# A nanobody against a tyrosine loop in a DUF3055 protein

A tyrosine sits at the end of a short loop in a DUF3055 family protein from Radiobacillus, with a second tyrosine beside it and lysine and arginine on the flanking strands. This post follows substitutions in a nanobody modelled against that site. Every structure and binding effect described here was computed, and none was measured.

Target sequence (possibly one domain of the protein): MEANEMGKSFLEDKHIQIPARKVSFKGKYYRYDLLVVEEKEEDGNRIVLDLNGNRFTHMKLEDVEKEGFLEHALQLTEIEAEDIKPFLREILS

Starting nanobody: QVQLVETGGGLVQPGGSLRLSCTASGFTSNSFMSTWYRQAPGKQRELVAVIFLDDDDINYTDSVRGRFTISRDNTKNMVYLQMNSLKPEDTAVYYCNVGRSRSWGQGTQVTVSS

Co-folded model of the target and the binder:
Amino acid sequence: MEANEMGKSFLEDKHIQIPARKVSFKGKYYRYDLLVVEEKEEDGNRIVLDLNGNRFTHMKLEDVEKEGFLEHALQLTEIEAEDIKPFLREILS
Amino acid sequence: QVQLVETGGGLVQPGGSLRLSCTASGFTSNSFMSTWYRQAPGKQRELVAVIFLDDDDINYTDSVRGRFTISRDNTKNMVYLQMNSLKPEDTAVYYCNVGRSRSWGQGTQVTVSS
């Protein structure tokens, strides 16, 4: 008998540990708290979580400079995006 | 859940002054900053002033710098906006906020008109 007929099963079920960097910094008007997770190595791609905004995205260094990317991906205002950019450049480089 | 109450708005002549007050509840001591925003009819809400709660660092938008003063009273969990030399273009509903909260109070109307 195949296991699938006996009940539900996960398509994937792995317990992993992933390196992460938790940073806090002040922009001009706000404080930011980010968690930056290095998934399995892939061209410097990371998961960036905005802990205060409850949003996250996959991104690389070059995405920081894409017009509107941070605003869309993390649901940030223009002010918030401009605050975060210098720090993301350092973190992702 | 953050709860925000703005008071102190009113009708004032150009050149006049008003002092807005903000109380916030539902936040812990790690909210990190308090801000004032305003929204004029037909415009988007815009930031006016910020005070950082850990070191009292302060920033203003250019349109209000030198005329508005943000301050706080730690013992009462109150934040204030002293508005001097008011102009008709300062007419708006004023909102306070704490941290990067996306919850808003009802705001307080400021009308500068002769």

Numbering runs sequentially along each chain. The tyrosine is the target's Y30, which in the starting model was surrounded by the binder's M33, Y37, L47, F52 and R100. Substitutions always refer to the binder. Each step was made on the parent, meaning the best design so far, and was carried forward only if it improved on it.

## The CDRs around the tyrosine loop

Step 1, F32Y/D55S/N59I/G99I, was computed to be strongly unfavorable. No reliable complex emerged, so only the old contacts offer clues. Serine could not keep D55's salt bridge to target K26, and isoleucine lacks the amide with which N59 had hydrogen-bonded to the backbone of target K28. Either loss may have mattered.

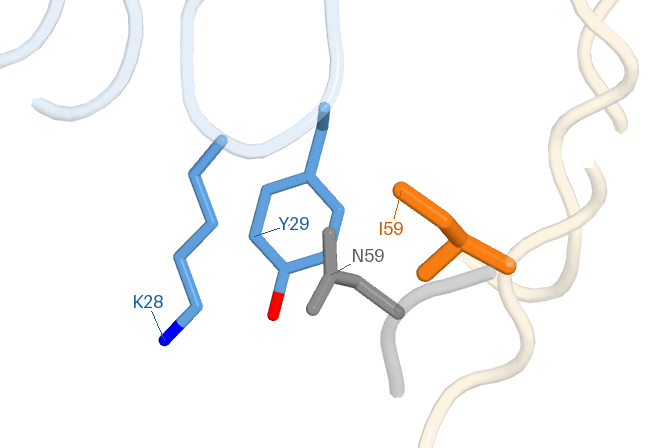
N59I near target K28 and Y29, with the old side chain in gray, the new one in orange and target residues in blue. These views use one predicted model apiece and draw its polar contacts as dashes; the description keeps to bonds found in a majority of the models.

Step 2 combined V50I/D54L/D55N/G99D and was far less likely to bind, by the model, which could not place it with confidence. V50 had rested against target Y29, where isoleucine would need more room. The variant also removed two CDR2 carboxylates near target K26, plausibly weakening the attraction to that lysine.

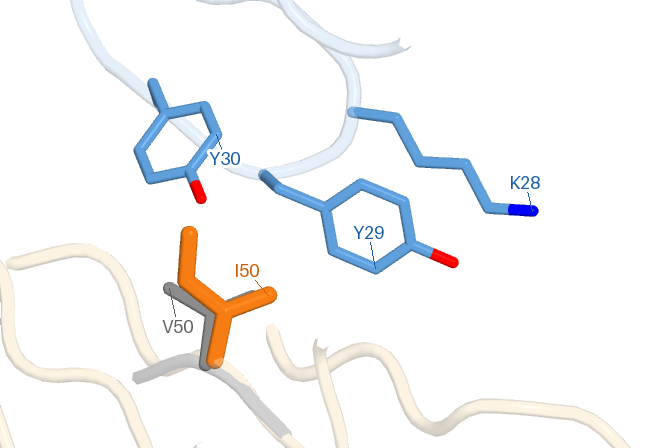
V50I laid onto the parent's pose, with target K28, Y29 and Y30.

In step 3, F52K alone was predicted to be severely damaging. The phenylalanine had lain against target K26, Y29 and Y30, and the variant had no dependable pose. Lysine gave up that flat packing surface and brought a positive charge toward target K26 and R31, which probably repelled it.

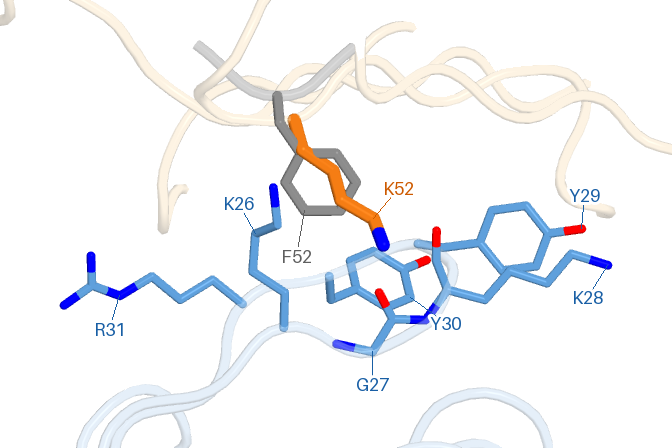
F52K superimposed on the parent's pose, beside target K26, Y29, Y30 and R31.

D55R/G99K, in step 4, was computed to be highly unfavorable. Arginine reversed the charge that had paired with target K26, while lysine added a long side chain where CDR3's G99 had only grazed target Y30. Repulsion is a reasonable guess, though the binding mode was too uncertain to check.

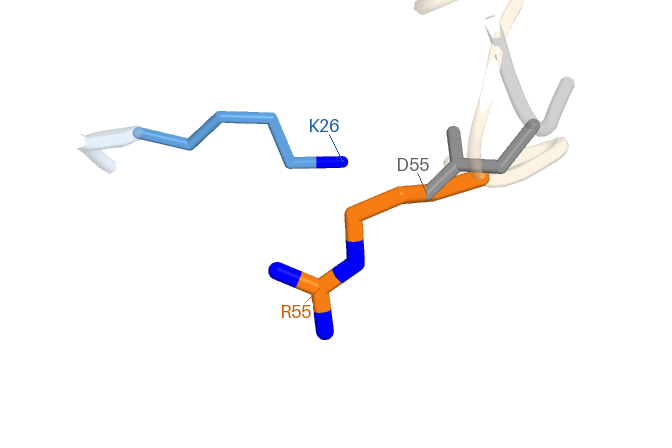
D55R laid onto the parent's pose, with target K26.

For step 5, S29F/M33Q/F52D/G99N, the model made binding much less likely and settled on no clear arrangement. S29 had made no lasting contact, but M33 and F52 had both packed around target Y30. Making both polar at once may have cost too much packing, although no single substitution can be blamed.

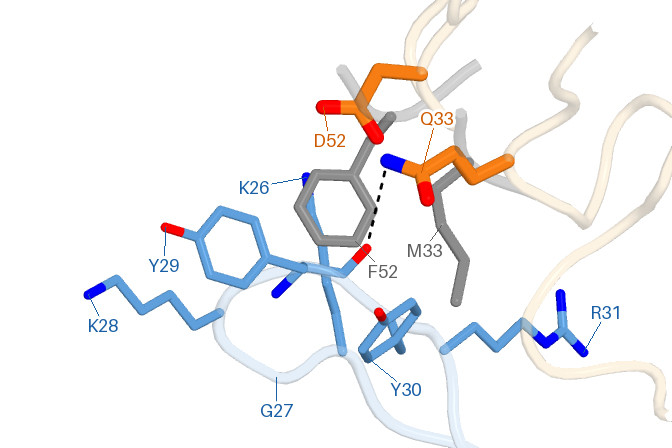
F52D and M33Q near the target's K26 to R31 segment.

Step 6, F32A/F52H/D57Q/R100K, was predicted to be very damaging, again without a trustworthy pose. Alanine removed the ring that had leaned on target R31. CDR3's R100 had packed against target Y30, Y32 and N52 while forming salt bridges to D50 and E80. Lysine keeps the charge but lacks the broad guanidinium group, so it may have bridged those acids poorly.

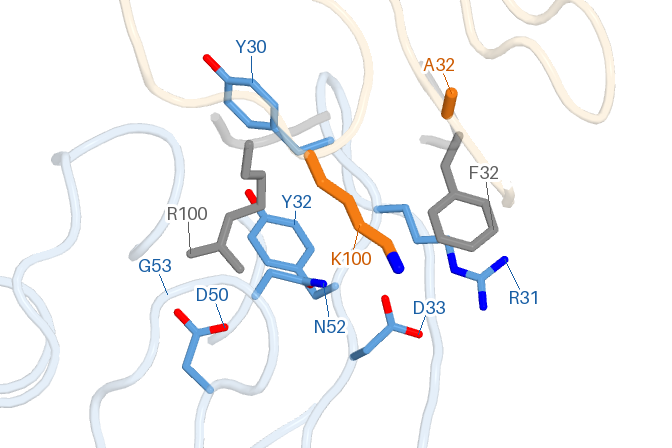
R100K and F32A placed on the parent's pose, with target Y30, R31, Y32, D50 and N52.

## CDR2 and its neighbors on the basic face

Step 7 tried D57Y, which was computed to be unfavorable. D57 had only brushed target K26, and the tyrosine found no steady partner. The binder's D54 gained a salt bridge to K26, and its R65 no longer sat close to the like charge of target K28. Both changes look helpful, so the contacts do not explain the result. Less negative charge near the lysines is one possibility.

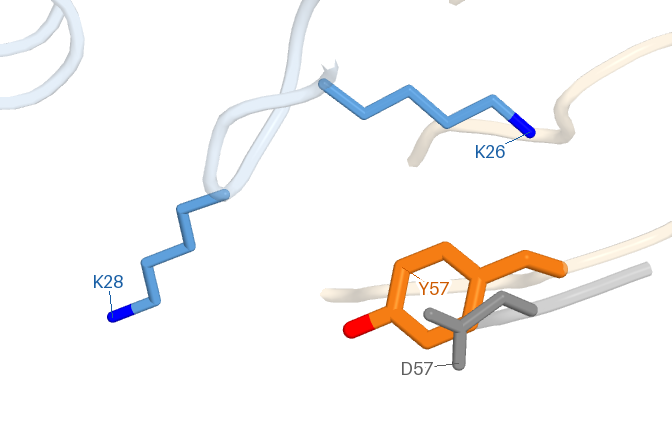
D57Y with target K26 and K28.

With F52R in step 8, the nanobody was far less likely to bind, by the model. No convincing pose replaced the one in which F52 had packed on target K26, Y29 and Y30. Arginine can stack on aromatic rings, yet it fared like lysine, suggesting that positive charge suited this already basic spot badly.

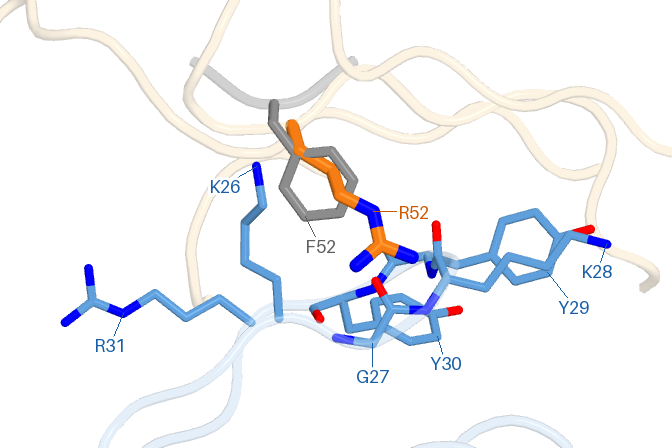
F52R overlaid on the parent's pose, with target K26, Y29, Y30 and R31.

Step 9, F32Y/F52E/D55Y/N59I, was predicted to be heavily damaging and could not be positioned reliably. Glutamate offered a charge complementary to target K26 and R31. However, the same variant gave up F52's ring, D55's salt bridge and N59's backbone hydrogen bond, so it said little about an acid at position 52 by itself.

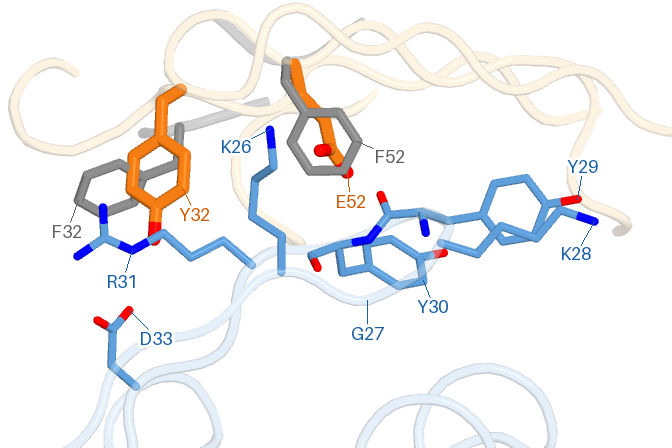
F52E and F32Y laid onto the parent's pose, with target K26, Y29, Y30, R31 and D33.

## CDR1, CDR3 and the surface around target R31

F32W/D57R/N59G/R100G made up step 10 and was computed to be deeply unfavorable, leaving the complex unresolved. The glycines erased the side chains that had reached the target's K28 backbone and its D50 and E80, while D57R put a positive charge near target K26. Those liabilities could have masked any effect of the larger ring at position 32.

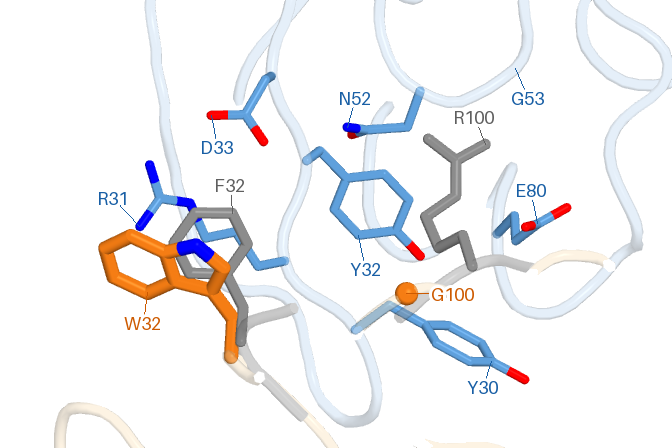
R100G and F32W on the parent's pose, with target Y30, R31, Y32, N52 and E80.

Step 11, F32Y/M33Q, was predicted to be advantageous and became the parent. The new tyrosine packed on target R31 as the phenylalanine had. Q33 kept methionine's contact with target Y30 but traded packing on R31 for a hydrogen bond to its backbone, and the binder's N59 gained packing on target K28. Glutamine has roughly methionine's reach with a polar tip, which may explain the gain, though neither substitution was tested alone.

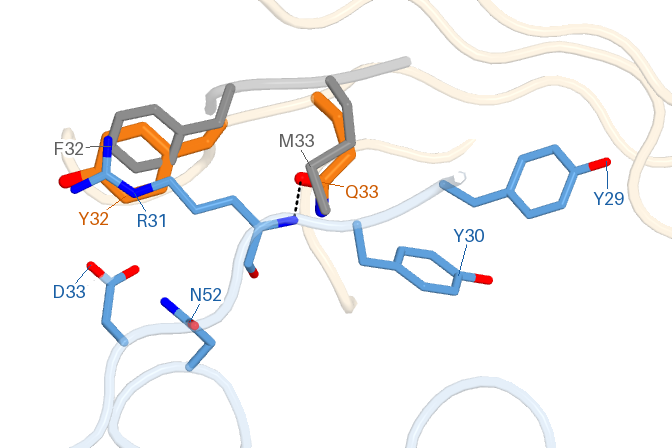
M33Q and F32Y with target Y29, Y30, R31, D33 and N52.

In step 12, N30P/Y32N/Q33S/F52D left the binder much less likely to bind, by the model, and without a credible pose. Asparagine removed the ring lying on target R31, and serine was probably too short to reach that residue's backbone. Proline may also have constrained CDR1 where N30 had skimmed target L51 and N52.

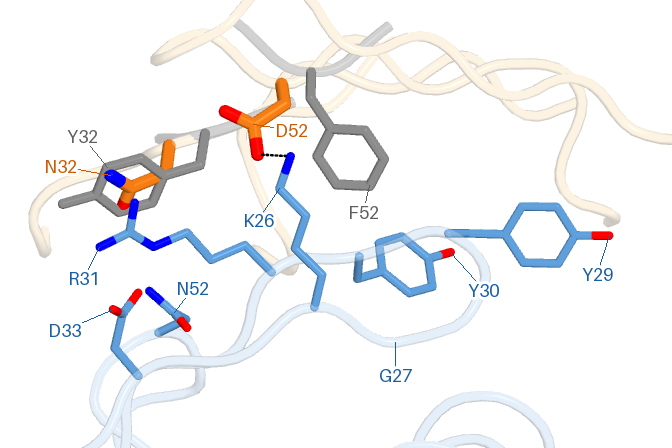
F52D and Y32N near target K26, Y29, Y30, R31 and N52.

Step 13, N59E/R100I, was computed to be strongly unfavorable. This time a pose survived. E59 packed on target K28 and Y29 but lost the hydrogen bond to K28's backbone, while the binder's Q33 gained one to the backbone of Y29. I100 touched only target N52, giving up the packing on target Y30 and Y32 and the salt bridges to D50 and E80. Leaving those acids without their partner was probably the larger cost.

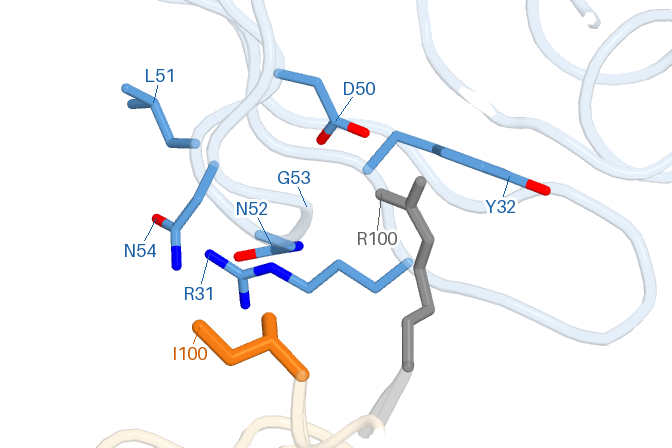
R100I with target R31, Y32, D50, L51 and N52.

## Positions at the edge of the contact surface

The small change of step 14, T35S, was predicted to be damaging. Threonine had made only glancing contact with target Y29 and Y30, and serine made none that persisted. The binder's N59 also shifted its packing from target K28 to Y29. The missing methyl group may have helped fill the space beside the tyrosines.

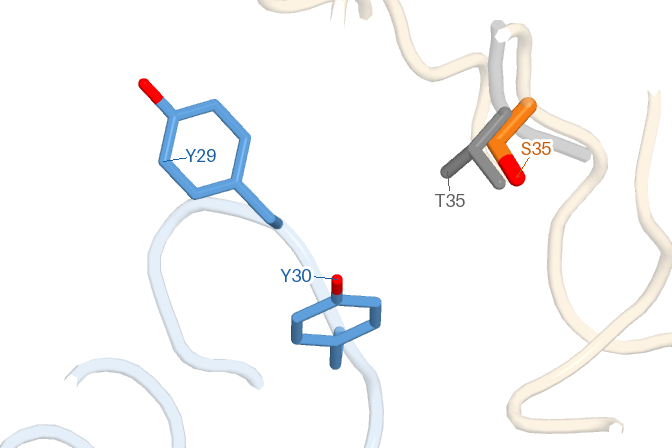
T35S with target Y29 and Y30.

G99N alone, in step 15, was computed to be favorable and was carried forward. The asparagine only lightly touched target N52, whereas the glycine had grazed target Y30. The larger changes were nearby: the binder's Y32 now packed on and hydrogen-bonded to N52, Q33 bonded to the backbone of target Y29, and R100 lost its packing on N52. The benefit was probably indirect, through a shift in how CDR1 and CDR3 sat.

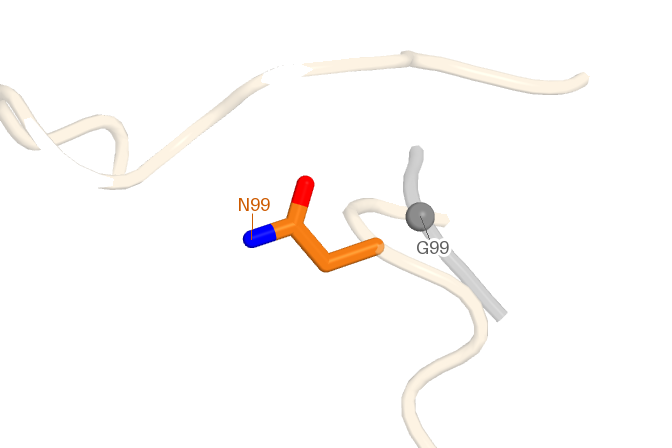
G99N, with no target residue close enough to be drawn.

Step 16, T35P/F52D/D54M/D56G, was more likely to bind, by the model, and was kept. D52 exchanged the phenylalanine's packing for salt bridges to target K26 and R31, and it also packed on R31. M54 lay against R31 where D54 had lacked a steady contact. P35 just reached target Y30, and position 56 stayed clear of the target.

Elsewhere, the binder's Y32 gained packing on target D33, and Q33 packed on R31 and took over the hydrogen bond to N52. The bonds from Q33 and N59 to the target backbone at Y29 and K28 were lost. F52D had also appeared in the much poorer variants of steps 5 and 12, so its value presumably depended on its companions. Here M54 may have restored some nonpolar contact while D54M/D56G eased the crowding of acids in CDR2, but no substitution was isolated.

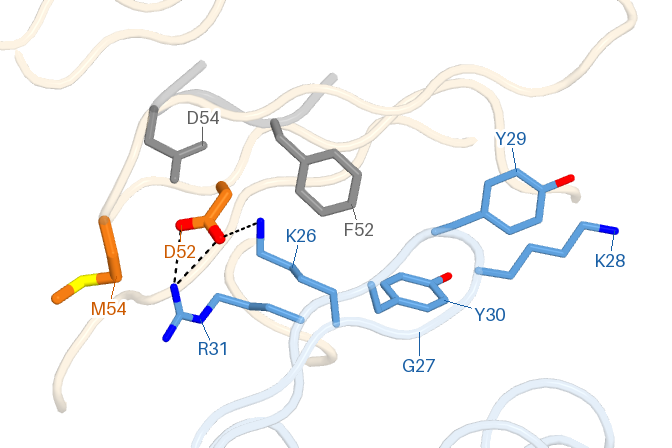
F52D and D54M with target K26, Y29, Y30 and R31.

## What this target wants from a binder

The best design came from step 16 and carried F32Y/M33Q/T35P/F52D/D54M/D56G/G99N. It was predicted to be far more likely to bind than the start, with moderate confidence in the modelled interface.

Final nanobody: QVQLVETGGGLVQPGGSLRLSCTASGFTSNSYQSPWYRQAPGKQRELVAVIDLMDGDINYTDSVRGRFTISRDNTKNMVYLQMNSLKPEDTAVYYCNVNRSRSWGQGTQVTVSS

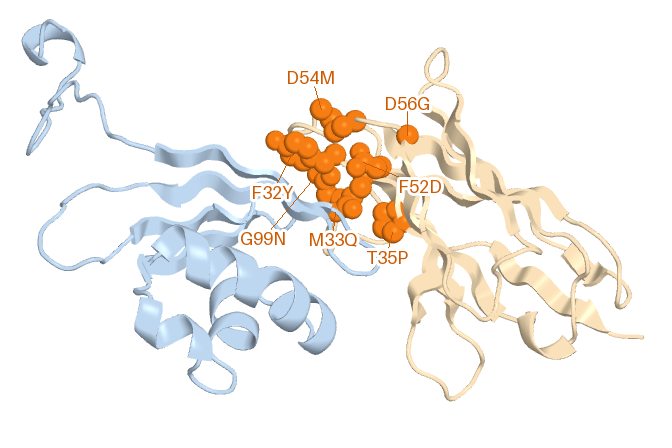
The final complex, with the target in pale blue, the binder in pale orange and the side chains that differ from the start as orange spheres.

The predictions favor a close fit around target Y29 and Y30. The binder's L47 and V50 supplied nonpolar packing, Y37 hydrogen-bonded to Y30, and N59 bonded to the loop's backbone, although Y37 and L47 were never varied. Along target R31 and N52, the preferred combination was an aromatic ring at binder position 32, glutamine at 33, methionine at 54 and asparagine at 99.

They also favor matching charges. In the final model, the binder's D52, D55 and D57 paired with target K26, and D52 reached R31 as well. On the acidic side, the binder's R100 bridged target D50 and E80, and every variant that replaced it fared much worse, though always alongside other substitutions.

The clearest things to avoid, by the model, are lysine or arginine at binder position 52, tyrosine at 57 and serine at 35. Removing D55 or R100 looks risky, and aspartate at 52 is supported only in the company it had in the final design.